User: How does a small helical protein grip a surface where greasy side chains lie among lysines and exposed loop backbone? That is the problem posed by this site on a tautomerase enzyme family protein.

Target: MPVVRISIRKDLKRETKLAISDAVHRALVEEFKIPDADFWHIIDEVEPGNIIFPKEYLGVQHGENLTIVNICAAAGRTPEIKRNLFKAIHRYATANQTEVPGNDICVFLQENNGLTDYSWGNGEVQLPPHLLAKLKEMEAAK

Starting minibinder: RDLFNETFDRVEAIEDNEEVKAVADKLIDEVAALLNAGDRSAEVIEQIQQRFTTAEYVIYFVMEREAKAQ

Model: It has to cover nonpolar patches without stranding charges away from water. All structures and binding changes here are computed predictions, not observations.

User: Binder Asp25, on helix 2, hydrogen-bonds to target His130 and rests against Lys134. Does D25Q make for a weaker predicted binder?

Model: Yes, weaker. Gln25 holds no lasting contact with the target. The longer, neutral amide probably misses the geometry and charge that suit aspartate to this spot. The starting design remains the parent sequence.

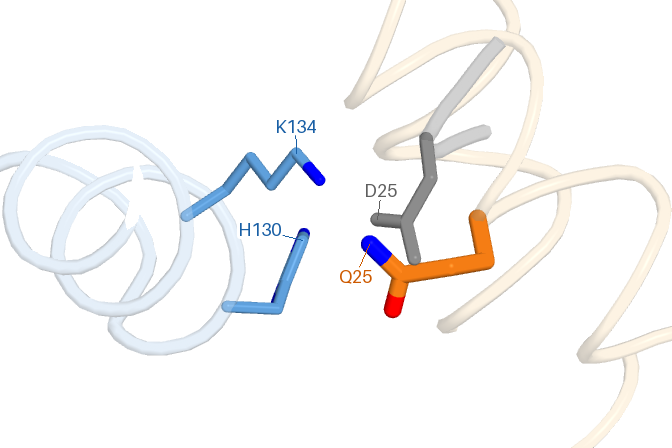
D25Q beside target His130 and Lys134, with the old side chain gray, the new one orange and target residues blue. In every panel, a dashed line is a polar contact in that particular model; some don't hold up in repeat predictions, and the text doesn't count them.

User: The next candidate combines F8E, K21Y, A55F and E56L. The original residues meet target Lys33, His130, Leu131 (faintly), and Pro128 with Leu131, respectively. Is the predicted effect on affinity positive, negative or null?

Model: Strongly negative, and the binder shifts position. Its Glu8 forms a salt bridge with target Lys33, Phe55 reaches Pro128 and His130, and Leu56 meets Met1, while Tyr21 loses its hold. The new contacts may come at the expense of the original fit, but no single swap can be blamed.

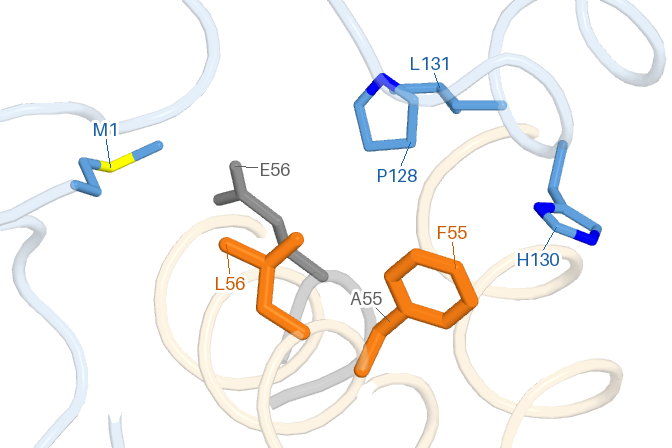
E56L and A55F with target Met1, Pro128, His130 and Leu131.

User: Is the binder improved by R1H, D25W, D29E and Y57W? Its Arg1 has no steady partner, Asp25 bonds to target His130, Asp29 pairs with Lys134, and Tyr57 lies on Ile34 and Pro35.

Model: It appears not; predicted binding is far worse, with no reliable placement on the target. Two bulky tryptophans could crowd the interface, though their effects are not isolated.

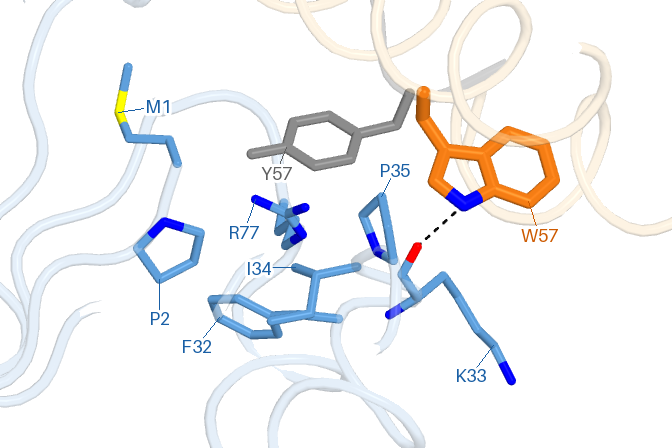
Y57W near target Lys33, Ile34, Pro35 and Arg77.

User: Binder Glu64, on helix 3, touches target Pro35 and hydrogen-bonds to the Asp36 backbone. How does the E64G variant compare with the parent sequence?

Model: It is predicted to bind about as well. Glycine gives up both contacts, suggesting they add little, perhaps because water competes for the hydrogen bond. The parent sequence stays.

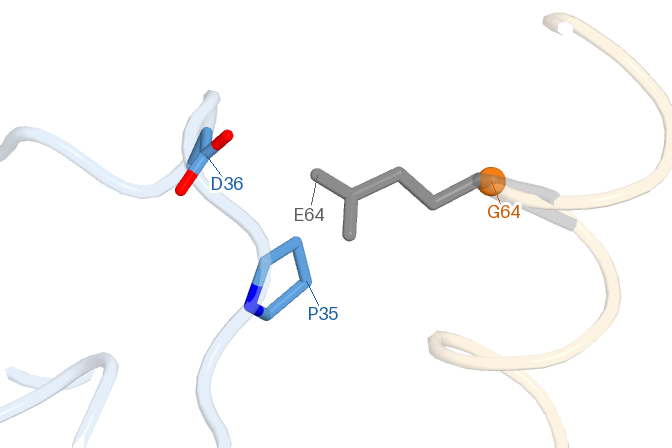
E64G beside target Pro35 and Asp36.

User: Do R1K, F8L, D25N and F52M weaken predicted binding? Binder Arg1 is free, Phe8 lies on target Lys33, Asp25 bonds to His130, and Phe52 covers Gly114 and Leu115.

Model: Yes, greatly, and no convincing complex emerges. The swaps look mild, yet together they remove two aromatic rings and an interface charge, any of which might matter.

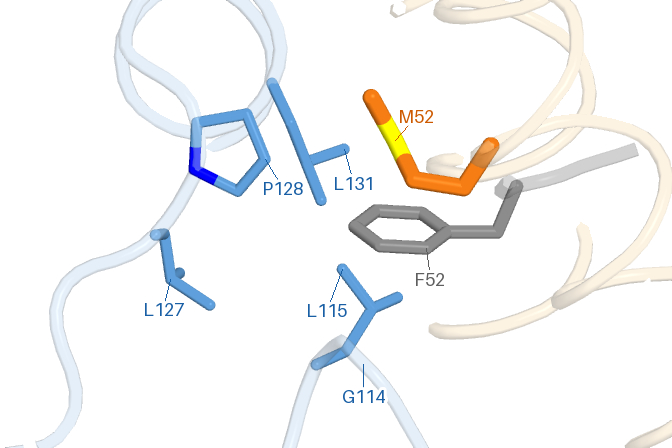
F52M among target Gly114, Leu115, Pro128 and Leu131.

User: Binder Asp2, in the opening loop, hydrogen-bonds to target Thr78 and touches Ile81, close to the like-charged Glu80. Which way does D2L move predicted affinity?

Model: Sharply down, leaving the binding position uncertain. Removing a possible repulsion is evidently not enough. Small polar residues often cap the start of a helix, which leucine cannot do, but that explanation is only an inference.

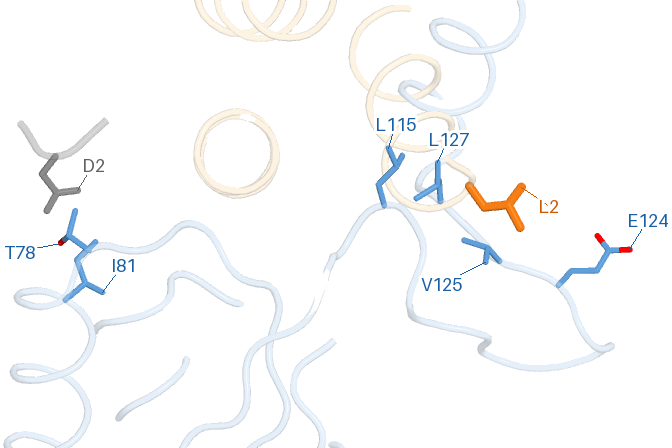
D2L, laid onto the earlier design's pose, near target Thr78 and Ile81.

User: Binder Ile59, on helix 3, sits against target Pro128, His130 and Leu131. Is I59Y an improvement?

Model: It appears not; predicted binding hardly changes. Tyr59 keeps target His130 and Leu131 but leaves Pro128. Nearby, binder Glu66 gains a hydrogen bond to His130 as Asp25 loses one, so gains and losses may cancel. The swap is not kept.

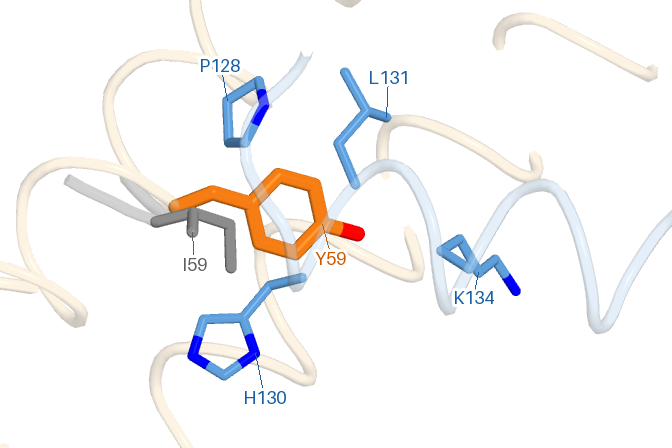
I59Y with target Pro128, His130, Leu131 and Lys134.

User: Binder Lys21, on helix 2, leans on target His130. Describe how the K21L variant binds compared with the parent sequence.

Model: It is predicted to bind more tightly, and becomes the new parent sequence. Leu21 still meets target His130, although a few helix 3 contacts fade. Leucine plausibly offers the ring a compact nonpolar surface without bringing a positive charge toward this lysine-bearing target helix.

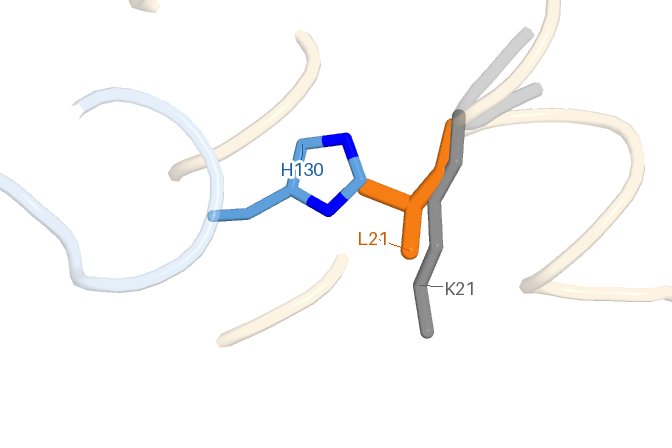
K21L beside target His130.

User: Binder Ile28, also on helix 2, nestles against target Lys134 and Met138. Does I28E weaken predicted binding?

Model: Yes, by a wide margin. Glu28 touches target His130, Leu131 and Lys134 but forms no salt bridge, while binder Leu21 and Asp25 lose their contacts with His130. The likely cost is a carboxylate pushed into a largely nonpolar contact.

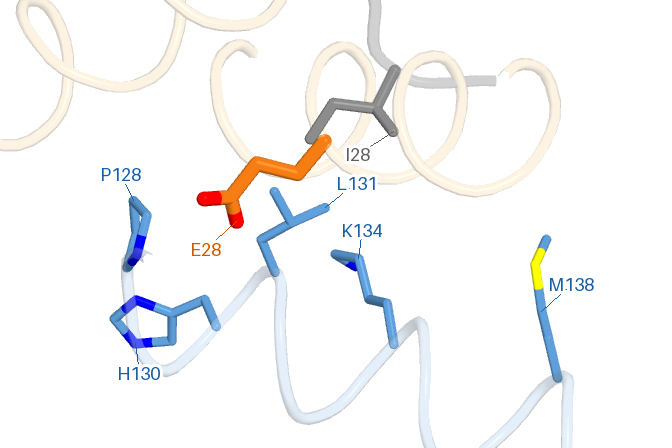
I28E among target His130, Leu131, Lys134 and Met138.

User: Consider D2N, D25P, I28D and F52L. Binder Asp2 touches target Thr78 and Ile81, Asp25 bonds to His130, Ile28 meets Lys134 and Met138, and Phe52 now contacts Leu115, Leu131 and Leu135. Is the predicted effect positive, negative or null?

Model: Heavily negative, with no dependable binding arrangement. Proline may disrupt helix 2, and position 28 again receives an acid, but the causes cannot be separated.

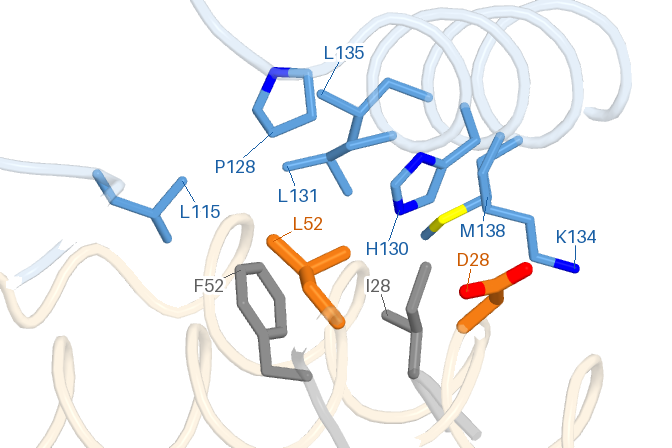
F52L and I28D near target Leu115, Leu131, Lys134 and Met138.

User: Binder Arg65, on helix 3, makes no steady target contact. Does R65Q improve the binder?

Model: It appears not; predicted affinity is about the same. Gln65 also stays clear of the target, which probably explains the indifference. The parent sequence keeps arginine.

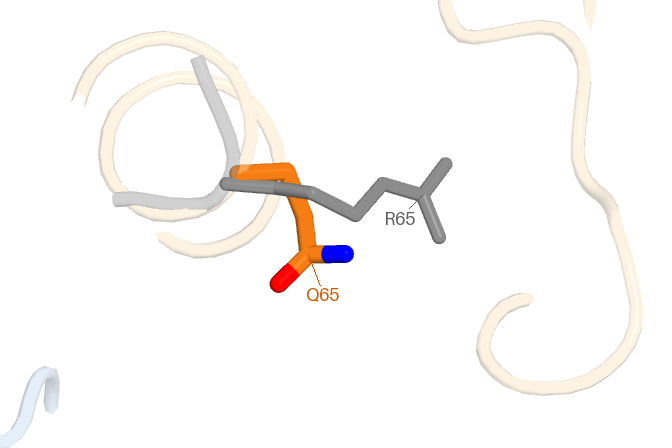
R65Q, with no target residue close enough to draw.

User: Binder Asp29, on helix 2, forms a salt bridge with target Lys134. How does the D29E variant compare?

Model: It is expected to bind much as the parent sequence does. Glu29 preserves the bridge and adds packing against target Lys134 and Met138. A flexible lysine can presumably accommodate either acid. The swap is not carried forward.

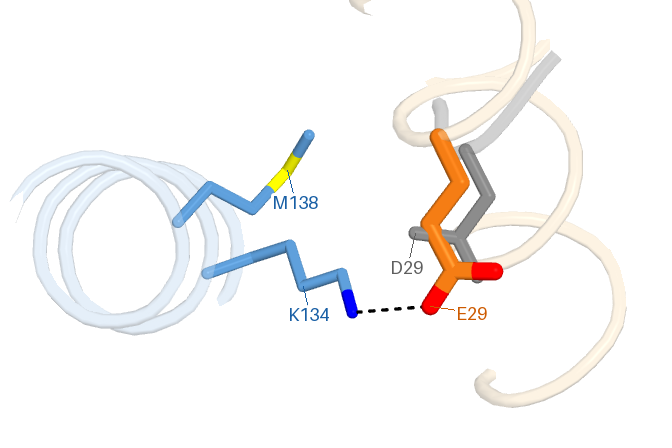
D29E with target Lys134 and Met138.

User: Do D2N, E12H, L21V and Q50E make a weaker predicted binder? Its Asp2 touches target Thr78 and Ile81, Glu12 grazes Lys33, Leu21 meets His130, and Gln50 brushes Gly76 and Thr78.

Model: Yes, much weaker. Binder Asn2 retains only target Ile81, His12 has no stable partner, Val21 keeps His130, and Glu50 rests on Gly76. These modest changes do not explain so large a drop, though valine's poor helix propensity might contribute.

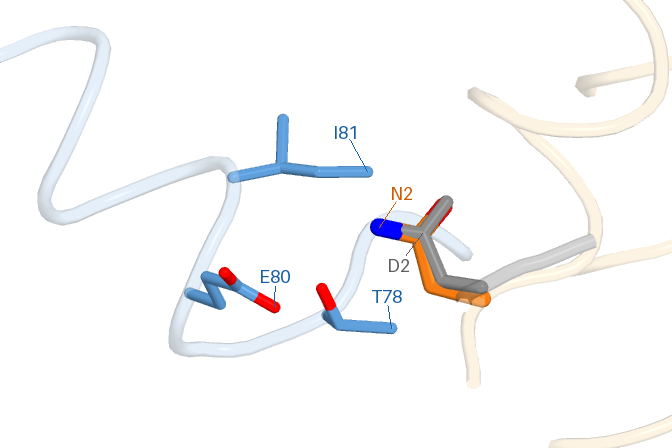
D2N near target Thr78, Glu80 and Ile81.

User: Binder Phe4, on helix 1, fits among target Phe32, Lys33, Arg77 and Ile81. Leu21 meets His130, Asp29 pairs with Lys134, and Glu64 reaches Pro35 and Asp36. What is the predicted effect of F4M, L21V, D29F and E64H?

Model: Very negative; the binder finds no well-defined position. Losing a well-surrounded ring and a salt bridge could both hurt, although neither loss is tested alone.

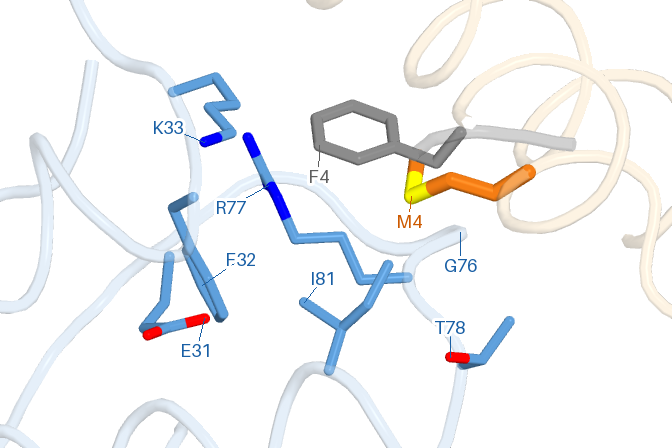
F4M among target Phe32, Lys33, Arg77 and Ile81.

User: Binder Phe8, on helix 1, lies along target Lys33. Is the binder improved by F8E alone?

Model: It appears not; predicted binding worsens greatly, and no trustworthy complex forms. An acid beside lysine sounds attractive, but the ring probably supplies packing, against the lysine's carbon chain or within the binder, that glutamate cannot replace. This may also help explain the earlier combination containing F8E.

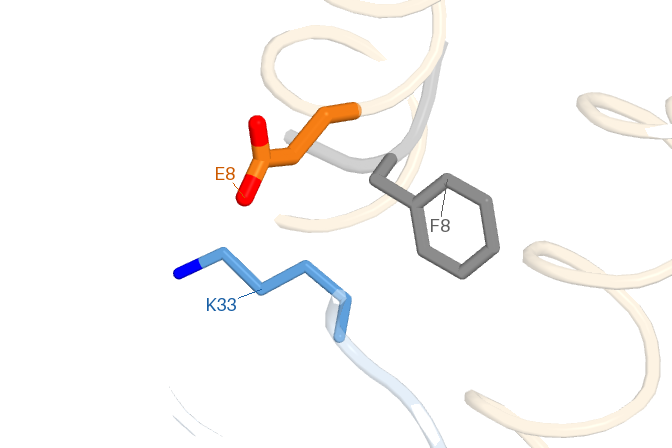
F8E beside target Lys33.

User: Describe how the candidate with D2P, F8Y, Y57F and Y60R binds. In the parent sequence, Asp2 touches target Thr78 and Ile81, Phe8 meets Lys33, Tyr57 meets Ile34, and Tyr60 contacts Met1, Pro35 and Pro128.

Model: It is predicted to bind far more weakly, without a credible placement. Aromatic rings stack well on prolines, so arginine at binder position 60 is one suspect among several.

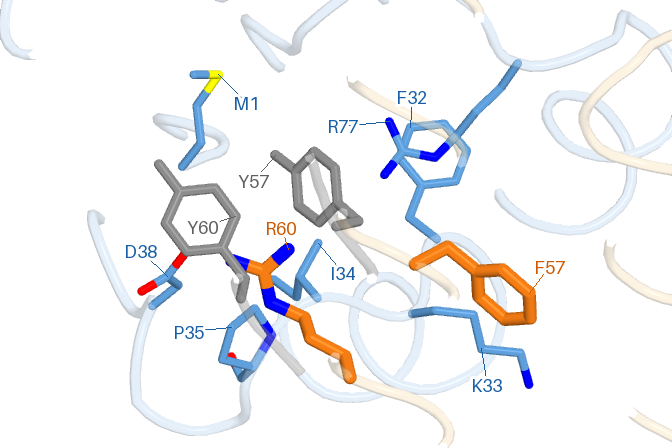
Y57F and Y60R near target Met1, Ile34 and Pro35.

User: Do F8W, E15P, I28L and M63E weaken predicted binding? Binder Phe8 rests on target Lys33, Glu15 sits in a loop without a partner, Ile28 meets Lys134 and Met138, and Met63 touches Pro128.

Model: Yes, severely, and the docking is unresolved. An oversized ring, a stiffened loop or a charge beside target Pro128 could each be responsible.

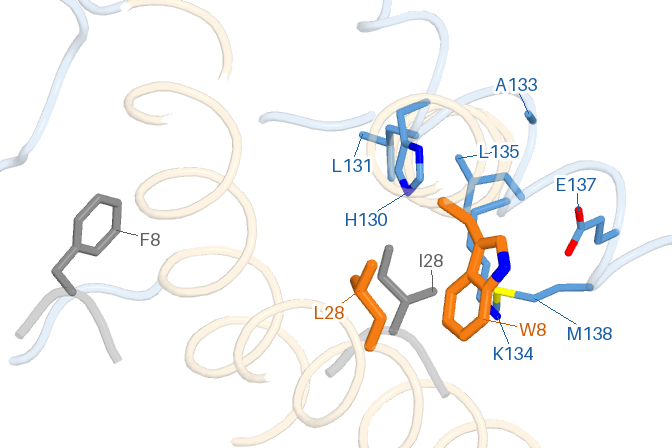
I28L and F8W, laid onto the earlier design's pose, with target Leu131, Lys134 and Met138.

User: Is the predicted effect of D2S, I28L, A32G and E56L positive, negative or null? Binder Asp2 touches target Thr78 and Ile81 near Glu80, Ile28 meets Lys134 and Met138, Ala32 skims Met138, and Glu56 only grazes Met1, Gly114 and Leu131.

Model: Positive, so this becomes the parent sequence. Binder Leu28 settles against target Leu131 and Lys134, and Leu56 against Pro128, while Ser2 and Gly32 make only glancing contact. Leu56 may suit its nonpolar surroundings better than an acid, and serine could cap helix 1 without repelling target Glu80. No swap earns the credit alone, and both I28L and E56L also appear in candidates that fare badly.

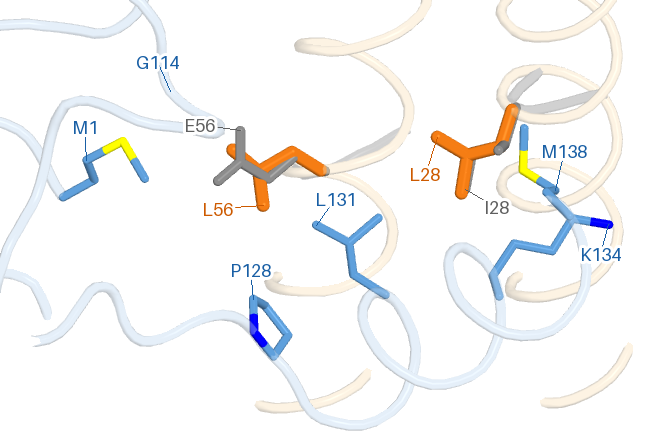
I28L and E56L with target Pro128, Leu131, Lys134 and Met138.

User: Which design is best overall?

Model: That last candidate, carrying D2S, K21L, I28L, A32G and E56L. It has a confidently modelled interface and is predicted to bind far better than the starting design.

Final sequence: RSLFNETFDRVEAIEDNEEVLAVADKLLDEVGALLNAGDRSAEVIEQIQQRFTTALYVIYFVMEREAKAQ

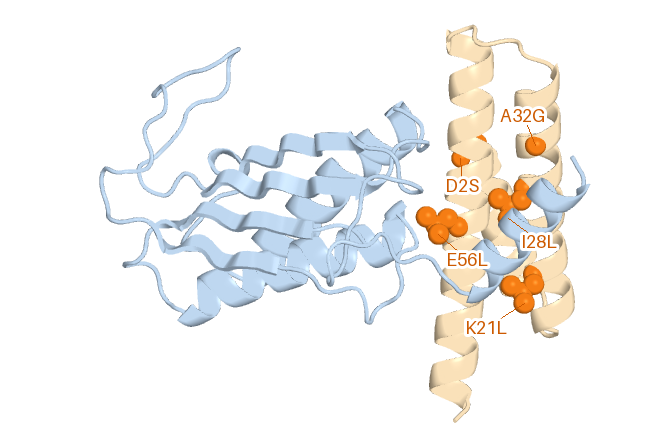
The final complex, with the target pale blue, the binder pale orange and side chains that differ from the start as orange spheres.

User: What does this target want from a binder?

Model: The predictions favor nonpolar packing supported by well-placed acids. On binder helix 1, they favor Phe8 along target Lys33, with Phe4 retained between Phe32 and Ile81. On helix 2, they favor leucine at 21 against target His130, an aliphatic residue at 28, aspartate at 25 for His130, and either acid at 29 for Lys134.

On helix 3, the best design uses Phe52, Leu56, Tyr57, Ile59 and Tyr60 to cover target Leu115, Pro35, Pro128 and Leu131, while Thr53 bonds to the Ala75 backbone. Most of these are not tested singly. Binder positions 59, 64 and 65 each tolerate the single swap tried.

The predictions argue against leucine at binder position 2, where aspartate or serine serves, and against glutamine at 25. They also disfavor trading the hydrophobic residues at 8 or 28 for acids, even with a target lysine close by.